# Shaping a minibinder for a Brix domain protein

The target is a Brix domain-containing protein from Candidatus Micrarchaeota, and the sequence shown may be just one domain of it. The site spans a helix, neighbouring strands and several loops, mixing charged side chains with aromatic and other nonpolar ones.

Target sequence: MAVYITTSKNPSQKTKTLCKAFSKLLPGSLSENRGRKGIEQIFMRAKLLGKSRVMLVYETDSLPSRICFMKIKAHSWEWAGAEIAISKFRVFRIPAELPDEIAANGPRGKEFDVLFDFDKPEGEDFIELRCERKNLSFIHRGKKLMELVL

The binder has 78 residues and meets the target with three helices.

Starting binder: VSEEEFRDLFLYLLQDYANERGLEIDDGDAEDERSRRASRQSDAAHRKHRQAMARRLKAKLSPDEVQAILAQAVREAQ

A model of the two together, with the target as the first chain:
């Protein structure tokens, strides 16, 4: 699992904050500014960095509202059919040291497992992504690190 | 560096140059929405699309500009 994270062009500070939080919580991920990059440049960048997914955070009224995914292949890519609609998010305290594995669970766990391309954890210490119908929560050792209301 | 990897790097640099010089209309997220609607599915379709982009971008540049970008691609591929 490896995710390249970027945004719509000219993102708000709230969107940048969300992307930085994702980069701390999604193991193997990297967040970069969009700049003027078109989709083909994003594809090439993600492929060069060895990422299997691109995560693009789009805005409505300068607030992050929608996350779209690209599935990266050796010579092509495609948009994932599923997206994440966000009504709001909250970042709590994210520790500097976190495990390098993550697992999705809950009623929508399989949906998000596929979307993020998560590997199955090999150890017992991992970040939990709790996937409910209207809520995604990143949790570690019982502490909520970030929450997205869907 | 494979031939396809080199072509992708060259296209990347062409796009960078065109963006820096304001040679492309920046319609924000509209490009991304068009891409989602197009839904290219095969390697061949993607290669054809990239080839068309390269042709279009080169047509907006002088031969000297294209050569400079090609030279940059050669340097970066090493």
């Amino acid at each position: 699992m490896a995710v390249y994270i970027t945004t719509s062009k000219n993102p708000s500070q709230k969107t940048k904050t969300l992307c930085k939080a994702f980069s701390k919580l999604l193991p193997g991920s990297l967040s970069e500014n969009r700049g003027r990059k078109g989709i083909e440049q994003i594809f090439m960048r993600a492929k060069l960095l060895g990422k299997s997914r691109v995560m693009l955070v789009y805005e409505t009224d300068s607030l992050p509202s929608r996350i779209c995914f690209m599935k990266i292949k050796a010579h092509s890519w495609e948009w994932a059919g599923a997206e994440i609609a966000i009504s709001k998010f909250r970042v709590f305290r994210i520790p500097a040291e976190l495990p390098d594995e993550i697992a999705a669970n809950g009623p929508r766990g399989k949906e998000f497992d596929v979307l993020f391309d998560f590997d199955k954890p090999e150890g017992e210490d991992f970040i939990e992504l709790r996937c409910e119908r209207k809520n995604l929560s990143f949790i570690h050792r019982g502490k909520k690190l970030m929450e997205l209301v869907l | 560096v494979s031939e396809e990897e080199f072509r992708d790097l060259f296209l990347y640099l062409l796009q960078d140059y065109a963006n820096e010089r304001g040679l492309e209309i920046d319609d924000g997220d509209a490009e991304d929405e068009r891409s989602r609607r197009a839904s290219r599915q095969s390697d061949a379709a993607h290669r054809k699309h990239r080839q068309a982009m390269a042709r279009r971008l080169k047509a907006k540049l002088s031969p000297d500009e294209v050569q400079a970008i090609l030279a940059q691609a050669v340097r970066e591929a090493q």

All structures and binding effects described here are predictions, and none has been measured. Each variant is compared with the parent sequence, the best design so far, which changes only when a variant is explicitly carried forward. Substitutions are always in the binder, and target residues are labelled as such.

## The target's strands and the face around Q41

R36A leaves the binder's predicted hold on the target looser than the parent sequence's. The arginine in helix 2 hydrogen-bonds to target Y58 and lies against target Y58, C68 and W79, whereas alanine reaches only W79. The long side chain seems worth having despite the like charge of target R66 nearby.

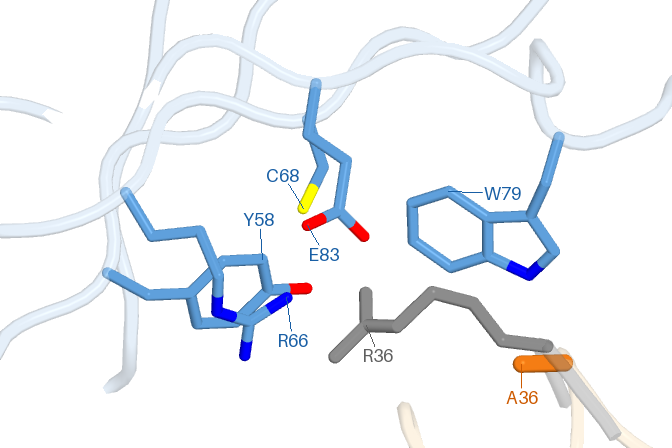
R36A with target Y58, R66, C68 and W79, showing the old side chain in gray, the new one in orange and target residues in blue. The close-ups each come from a single predicted structure, whose polar contacts are dashed; the discussion ignores those that don't recur across predictions.

Flag on E31S with D43H: a large predicted affinity loss. In helix 2, E31 forms a salt bridge with target K9 and a hydrogen bond to the backbone of target I39, and the shorter, neutral serine keeps neither. In helix 3, histidine gives up the hydrogen bond from D43 to target S76. Either loss could be responsible.

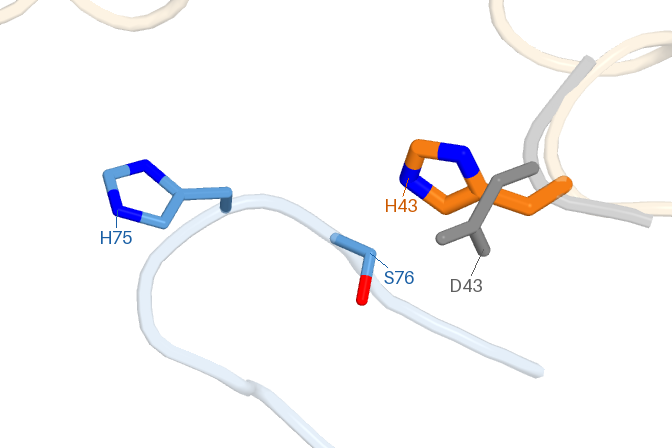
D43H with target H75 and S76, the old binder overlaid on the new pose.

The way I see it, Q15N with G28Y is a loss for predicted binding. In helix 1, glutamine rests on target Q41, while asparagine hydrogen-bonds to it and touches target E40 and M44. Tyrosine replaces a loop glycine that only grazes target K9, and spreads over target K9, R36, K37 and G38. However, the binder shifts and its Y12 loses a backbone hydrogen bond to target Q41, so the new contacts may come at the expense of the overall fit.

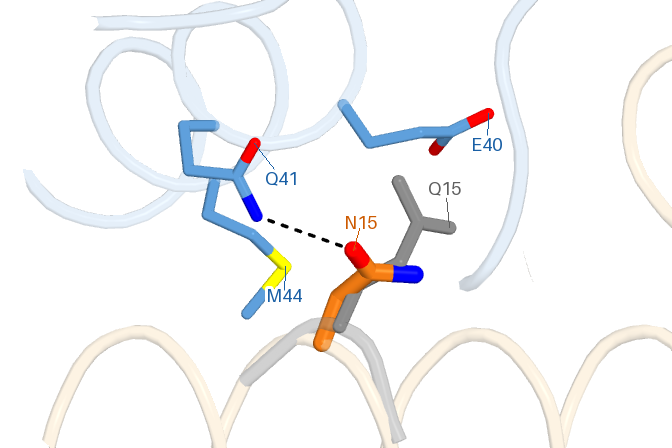
Q15N with target E40, Q41 and M44, the old binder overlaid on the new pose.

Y12W loosens the modelled hold on the target. Tryptophan keeps this helix 1 tyrosine's packing against target Q41 and M44 and adds target R45, but the backbone hydrogen bond to Q41 disappears. A bigger ring apparently does not make up for it.

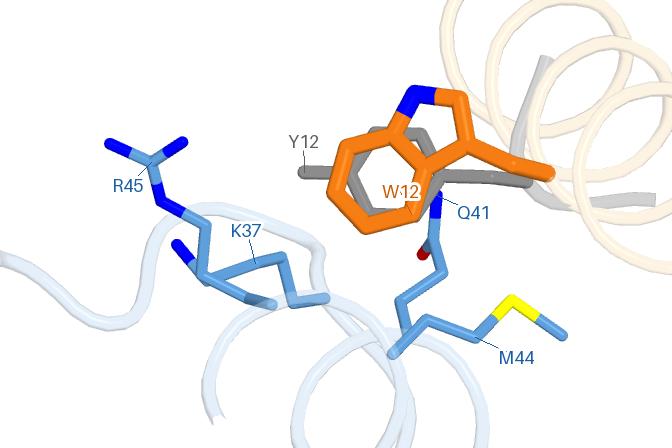
Y12W with target K37, Q41, M44 and R45.

Flag on D32I with H49Q: a steep drop in predicted affinity. D32, in helix 2, forms a salt bridge with target R34, hydrogen-bonds to target Y58 and packs against target I39 and Y58. H49, in helix 3, rests on target E40. Isoleucine cannot make the aspartate's polar bonds, but the variant has no reliable placement on the target, so its new contacts cannot be read.

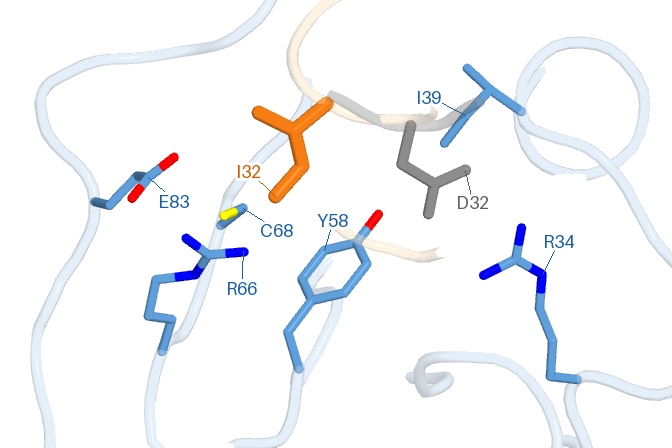
D32I with target R34, I39, Y58 and R66.

As I read it, D16L is a major loss for predicted binding. Both aspartate and leucine merely brush target Q41 from helix 1, so the local contacts do not explain this. Elsewhere, binder Y12 loses its backbone hydrogen bond and binder E31 its salt bridge, which suggests an indirect effect on how the binder sits.

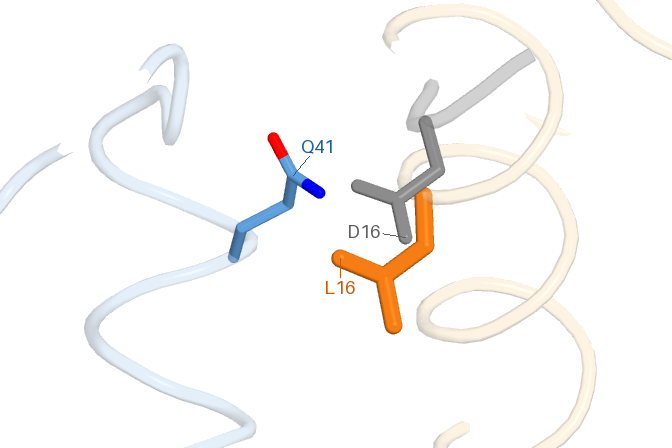
D16L with target Q41.

With R36I, the hold is expected to be looser than in the parent sequence. Like alanine, isoleucine touches only target W79, giving up target Y58 and C68, and binder E31 also loses its salt bridge. Nonpolar bulk seems a poor replacement for arginine's reach and hydrogen bonding.

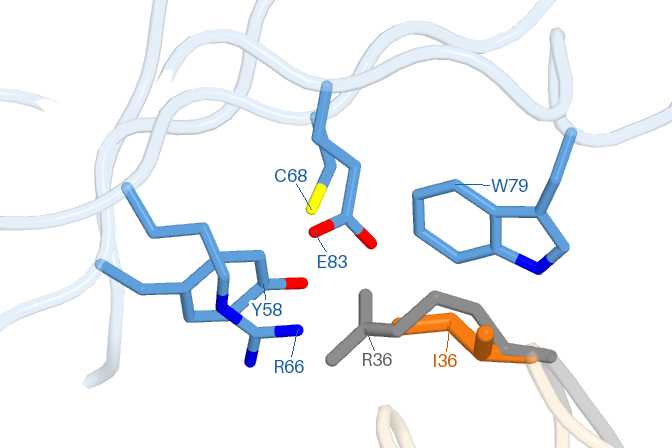
R36I with target Y58, R66, C68 and W79.

Flag on Y12W with D43N: a large computed affinity loss. The binder shifts, and tryptophan leaves target Q41 to lie against target F43, M44 and K47. Asparagine makes no lasting contact where aspartate bonded to target S76. Since Y12W alone costs less, removing the charge at position 43 probably adds to the damage.

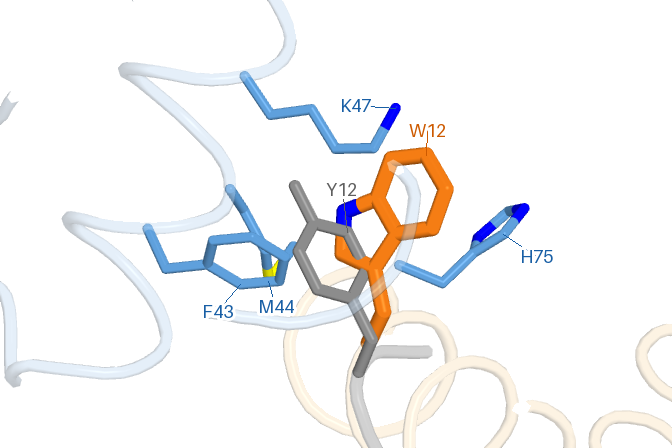
Y12W with target F43, M44, K47 and H75, the old binder overlaid on the new pose.

To my eye, Q15F with G28S is a severe loss for predicted binding. The glutamine on target Q41 becomes a bulky ring, and the loop glycine near target K9 gains a side chain. Crowding or lost loop flexibility could matter, but no dependable bound arrangement emerges to tell them apart.

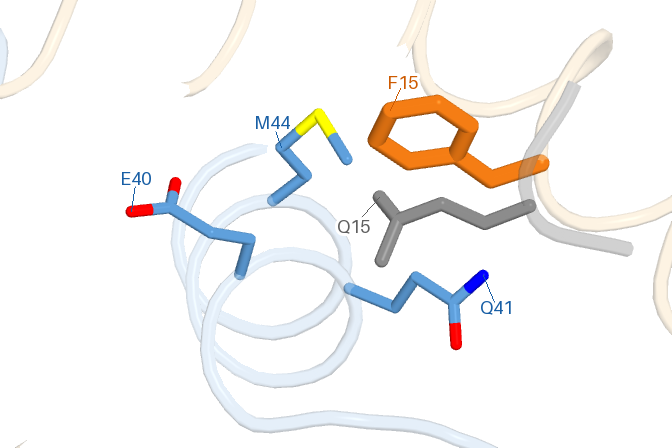
Q15F with target E40, Q41 and M44.

## Around target Y58 and the flanking loops

D32E leaves the predicted hold much looser. Glutamate keeps the charge and still packs on target Y58, but it pairs with target R66 instead of R34, and loses both the hydrogen bond to Y58 and the contact with target I39. One extra methylene appears to carry the carboxylate past its partners. Even a conservative substitution can be costly where several interactions meet.

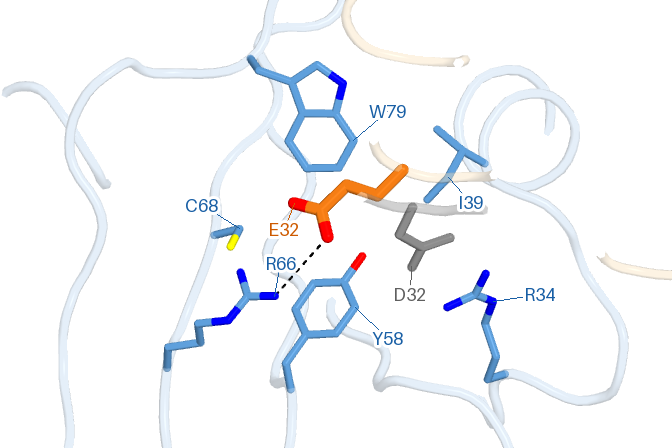
D32E with target R34, I39, Y58 and R66.

Flag on E4Y with N19E, both in helix 1: a predicted affinity loss. E4 hydrogen-bonds to target H75 and packs against it, while tyrosine hardly reaches it. N19 hydrogen-bonds with target R36, including its backbone, whereas glutamate keeps only the packing there and bonds to target Q41. The binder shifts, plausibly because both ends of the helix's contact surface are disturbed.

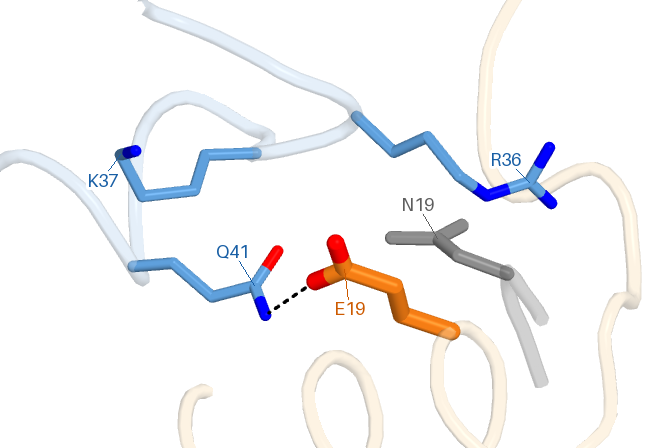
N19E with target R36, K37 and Q41.

The way I see it, D32W with R40T is a large loss for modelled binding. Tryptophan abandons target R34, I39 and Y58 for target W77. In the binder's loop, threonine packs on target E78, which arginine only skimmed. The pair cannot be separated, but the result fits a need for aspartate at position 32.

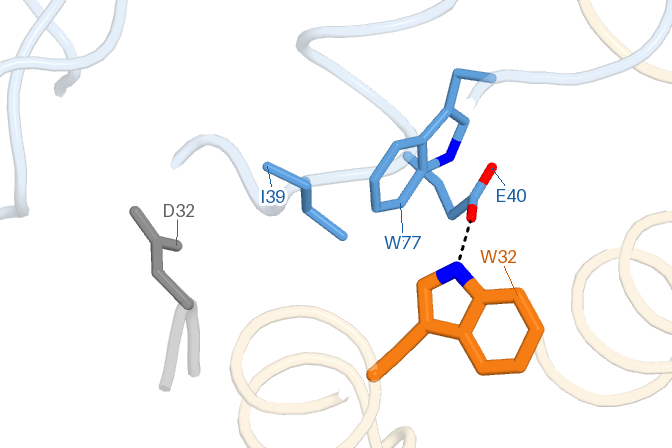
D32W with target I39, E40 and W77, the old binder overlaid on the new pose.

S35T with R50Q loosens the expected hold. In helix 2, threonine keeps serine's hydrogen bond to target W79 but not its packing. In helix 3, glutamine trades arginine's salt bridge with target E40 for a hydrogen bond, touches target M44 and lets go of the target H75 backbone. Either change could weaken the fit.

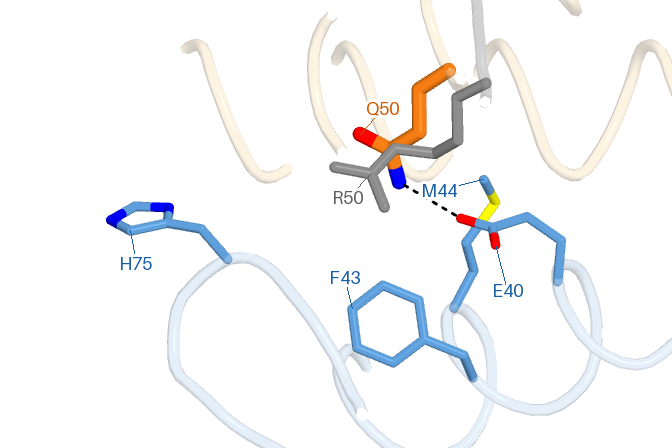
R50Q with target E40, F43, M44 and H75.

Flag on D8R with D29G: a sharp fall in predicted affinity. In helix 1, D8 packs on target M44 and pairs with target K47. Arginine instead contacts target F43 and the H75 backbone as the binder shifts. Glycine removes the packing of D29 on target Y58. Reversing a charge near a lysine and putting flexible glycine into helix 2 are both plausible causes.

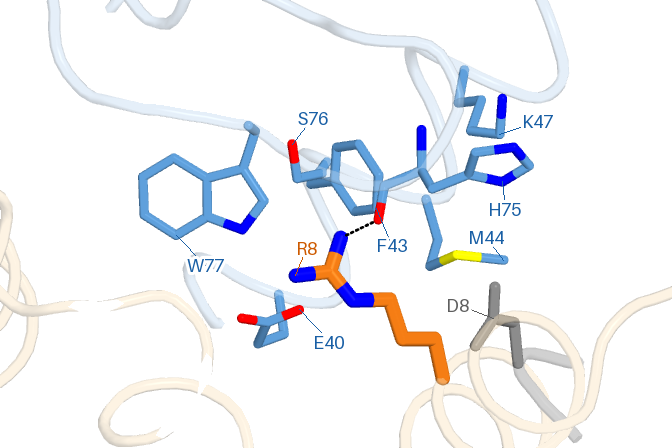
D8R with target F43, M44, K47 and H75.

## Helix 1 along the target's R36 to K47 stretch

In my reading, N19D is a loss for predicted binding. Aspartate still packs on target R36, but the hydrogen bonds are gone and no salt bridge appears. Asparagine's amide can donate a hydrogen bond to a backbone carbonyl, which a carboxylate cannot. That may explain why both acids tried here lose this link.

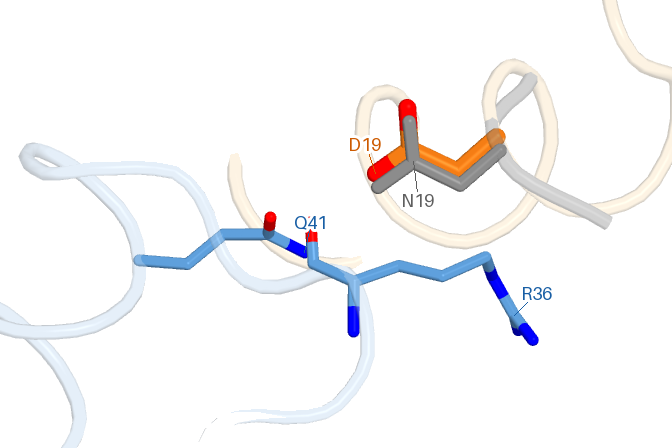
N19D with target R36 and Q41.

D16E with S42R leaves the computed hold far looser. Glutamate gains a hydrogen bond to target Q41, which aspartate only brushed, while loop position 42 has no lasting target contact before or after. The binder shifts, and its E4, D8 and Y12 all lose contacts. The substituted residues' own contacts do not account for this.

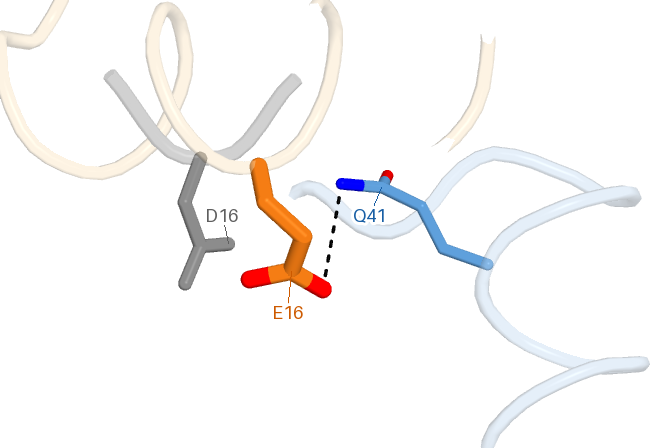
D16E with target Q41.

Flag on E5D with S39G: a predicted affinity gain. In helix 1, E5 has no persistent partner, whereas aspartate forms a salt bridge with target K47. Loop position 39 stays off the target, but nearby binder Q41 now packs against target E78 and hydrogen-bonds to it, perhaps because glycine frees the loop. Either substitution may be responsible, and both are carried into the new parent sequence.

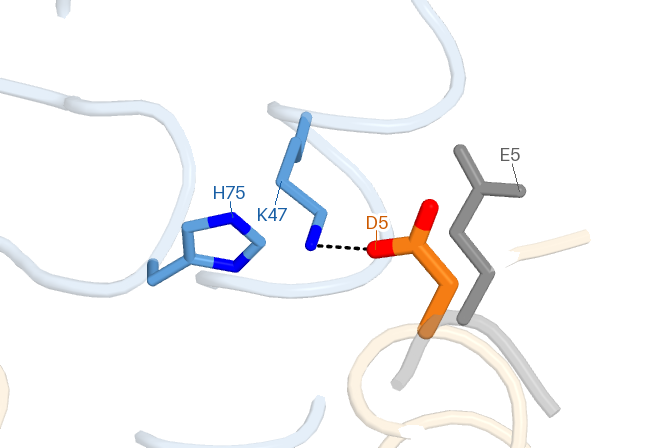
E5D with target K47 and H75.

The way I see it, D8I is a gain for predicted binding. Aspartate offers packing on target M44 and a salt bridge with target K47, while isoleucine nestles among target F43, M44, K47 and H75. This patch seems to suit a nonpolar side chain, especially with binder D5 now pairing with the lysine. Binder S2 and D5 also gain hydrogen bonds to target H75. D8I joins the parent sequence.

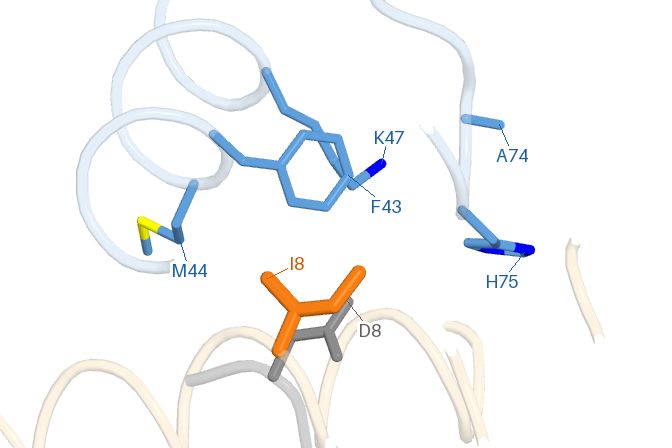
D8I with target F43, M44, K47, A74 and H75.

Q15L leaves the predicted hold much looser than the parent sequence's. Leucine keeps glutamine's contact with target Q41 and adds target M44, but the binder shifts, losing hydrogen bonds from its S2 and its Y12 backbone. As with Q15N, added packing accompanies a displaced binder, which suggests that glutamine helps keep helix 1 in register. The substitution is not kept.

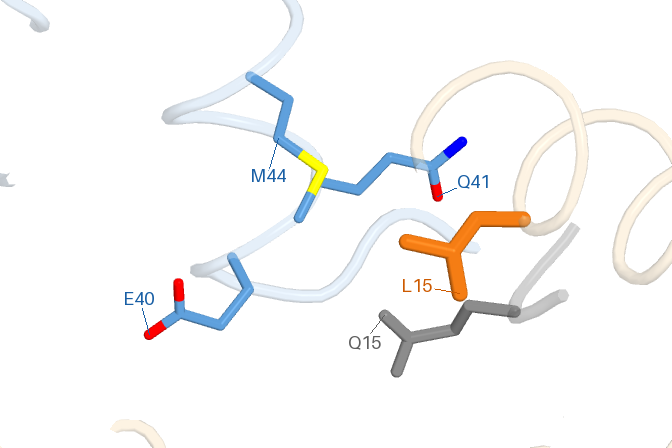
Q15L with target E40, Q41 and M44.

## The whole interface

The best design carries E5D, D8I and S39G. It is predicted to bind far better than the starting binder, with a confidently modelled interface.

Final binder: VSEEDFRILFLYLLQDYANERGLEIDDGDAEDERSRRAGRQSDAAHRKHRQAMARRLKAKLSPDEVQAILAQAVREAQ

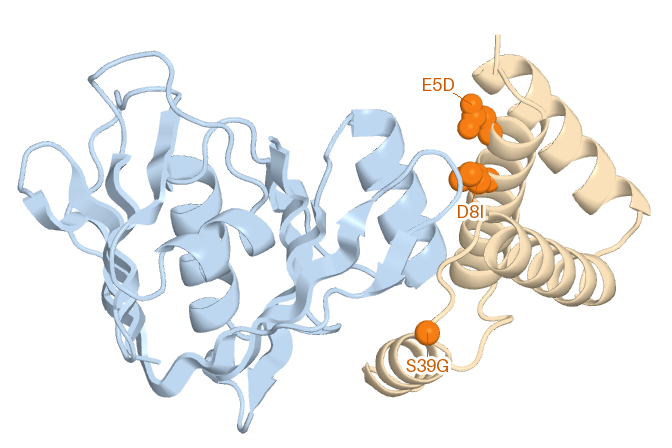
The whole final complex, with the target in pale blue, the binder in pale orange and side chains that differ from the start as orange spheres.

Along helix 1, the predictions favor isoleucine at position 8 for the patch formed by target F43, M44, K47 and H75, with an acid at position 5 to pair with K47. Further along, they favor binder Y12 and Q15 against target Q41, the neutral amide of N19 against target R36, and D16 despite its scant contact.

In helix 2, they favor the short acid D32 for target R34 and Y58, and the long, hydrogen-bonding R36 across target Y58 and W79. Support is less direct for binder E31 at target K9, S35 at target W79, D43 at target S76, R50 at the target H75 backbone and the loop glycine at position 39, since each was changed only as part of a pair.

The predictions argue against lengthening D32, replacing binder R36 with a shorter nonpolar residue, putting an acid at position 19, enlarging Y12, or placing leucine at position 15 or 16. They favor added nonpolar contact where it fits the existing arrangement, and disfavor it where it displaces the binder or costs the polar bonds that appear to position it.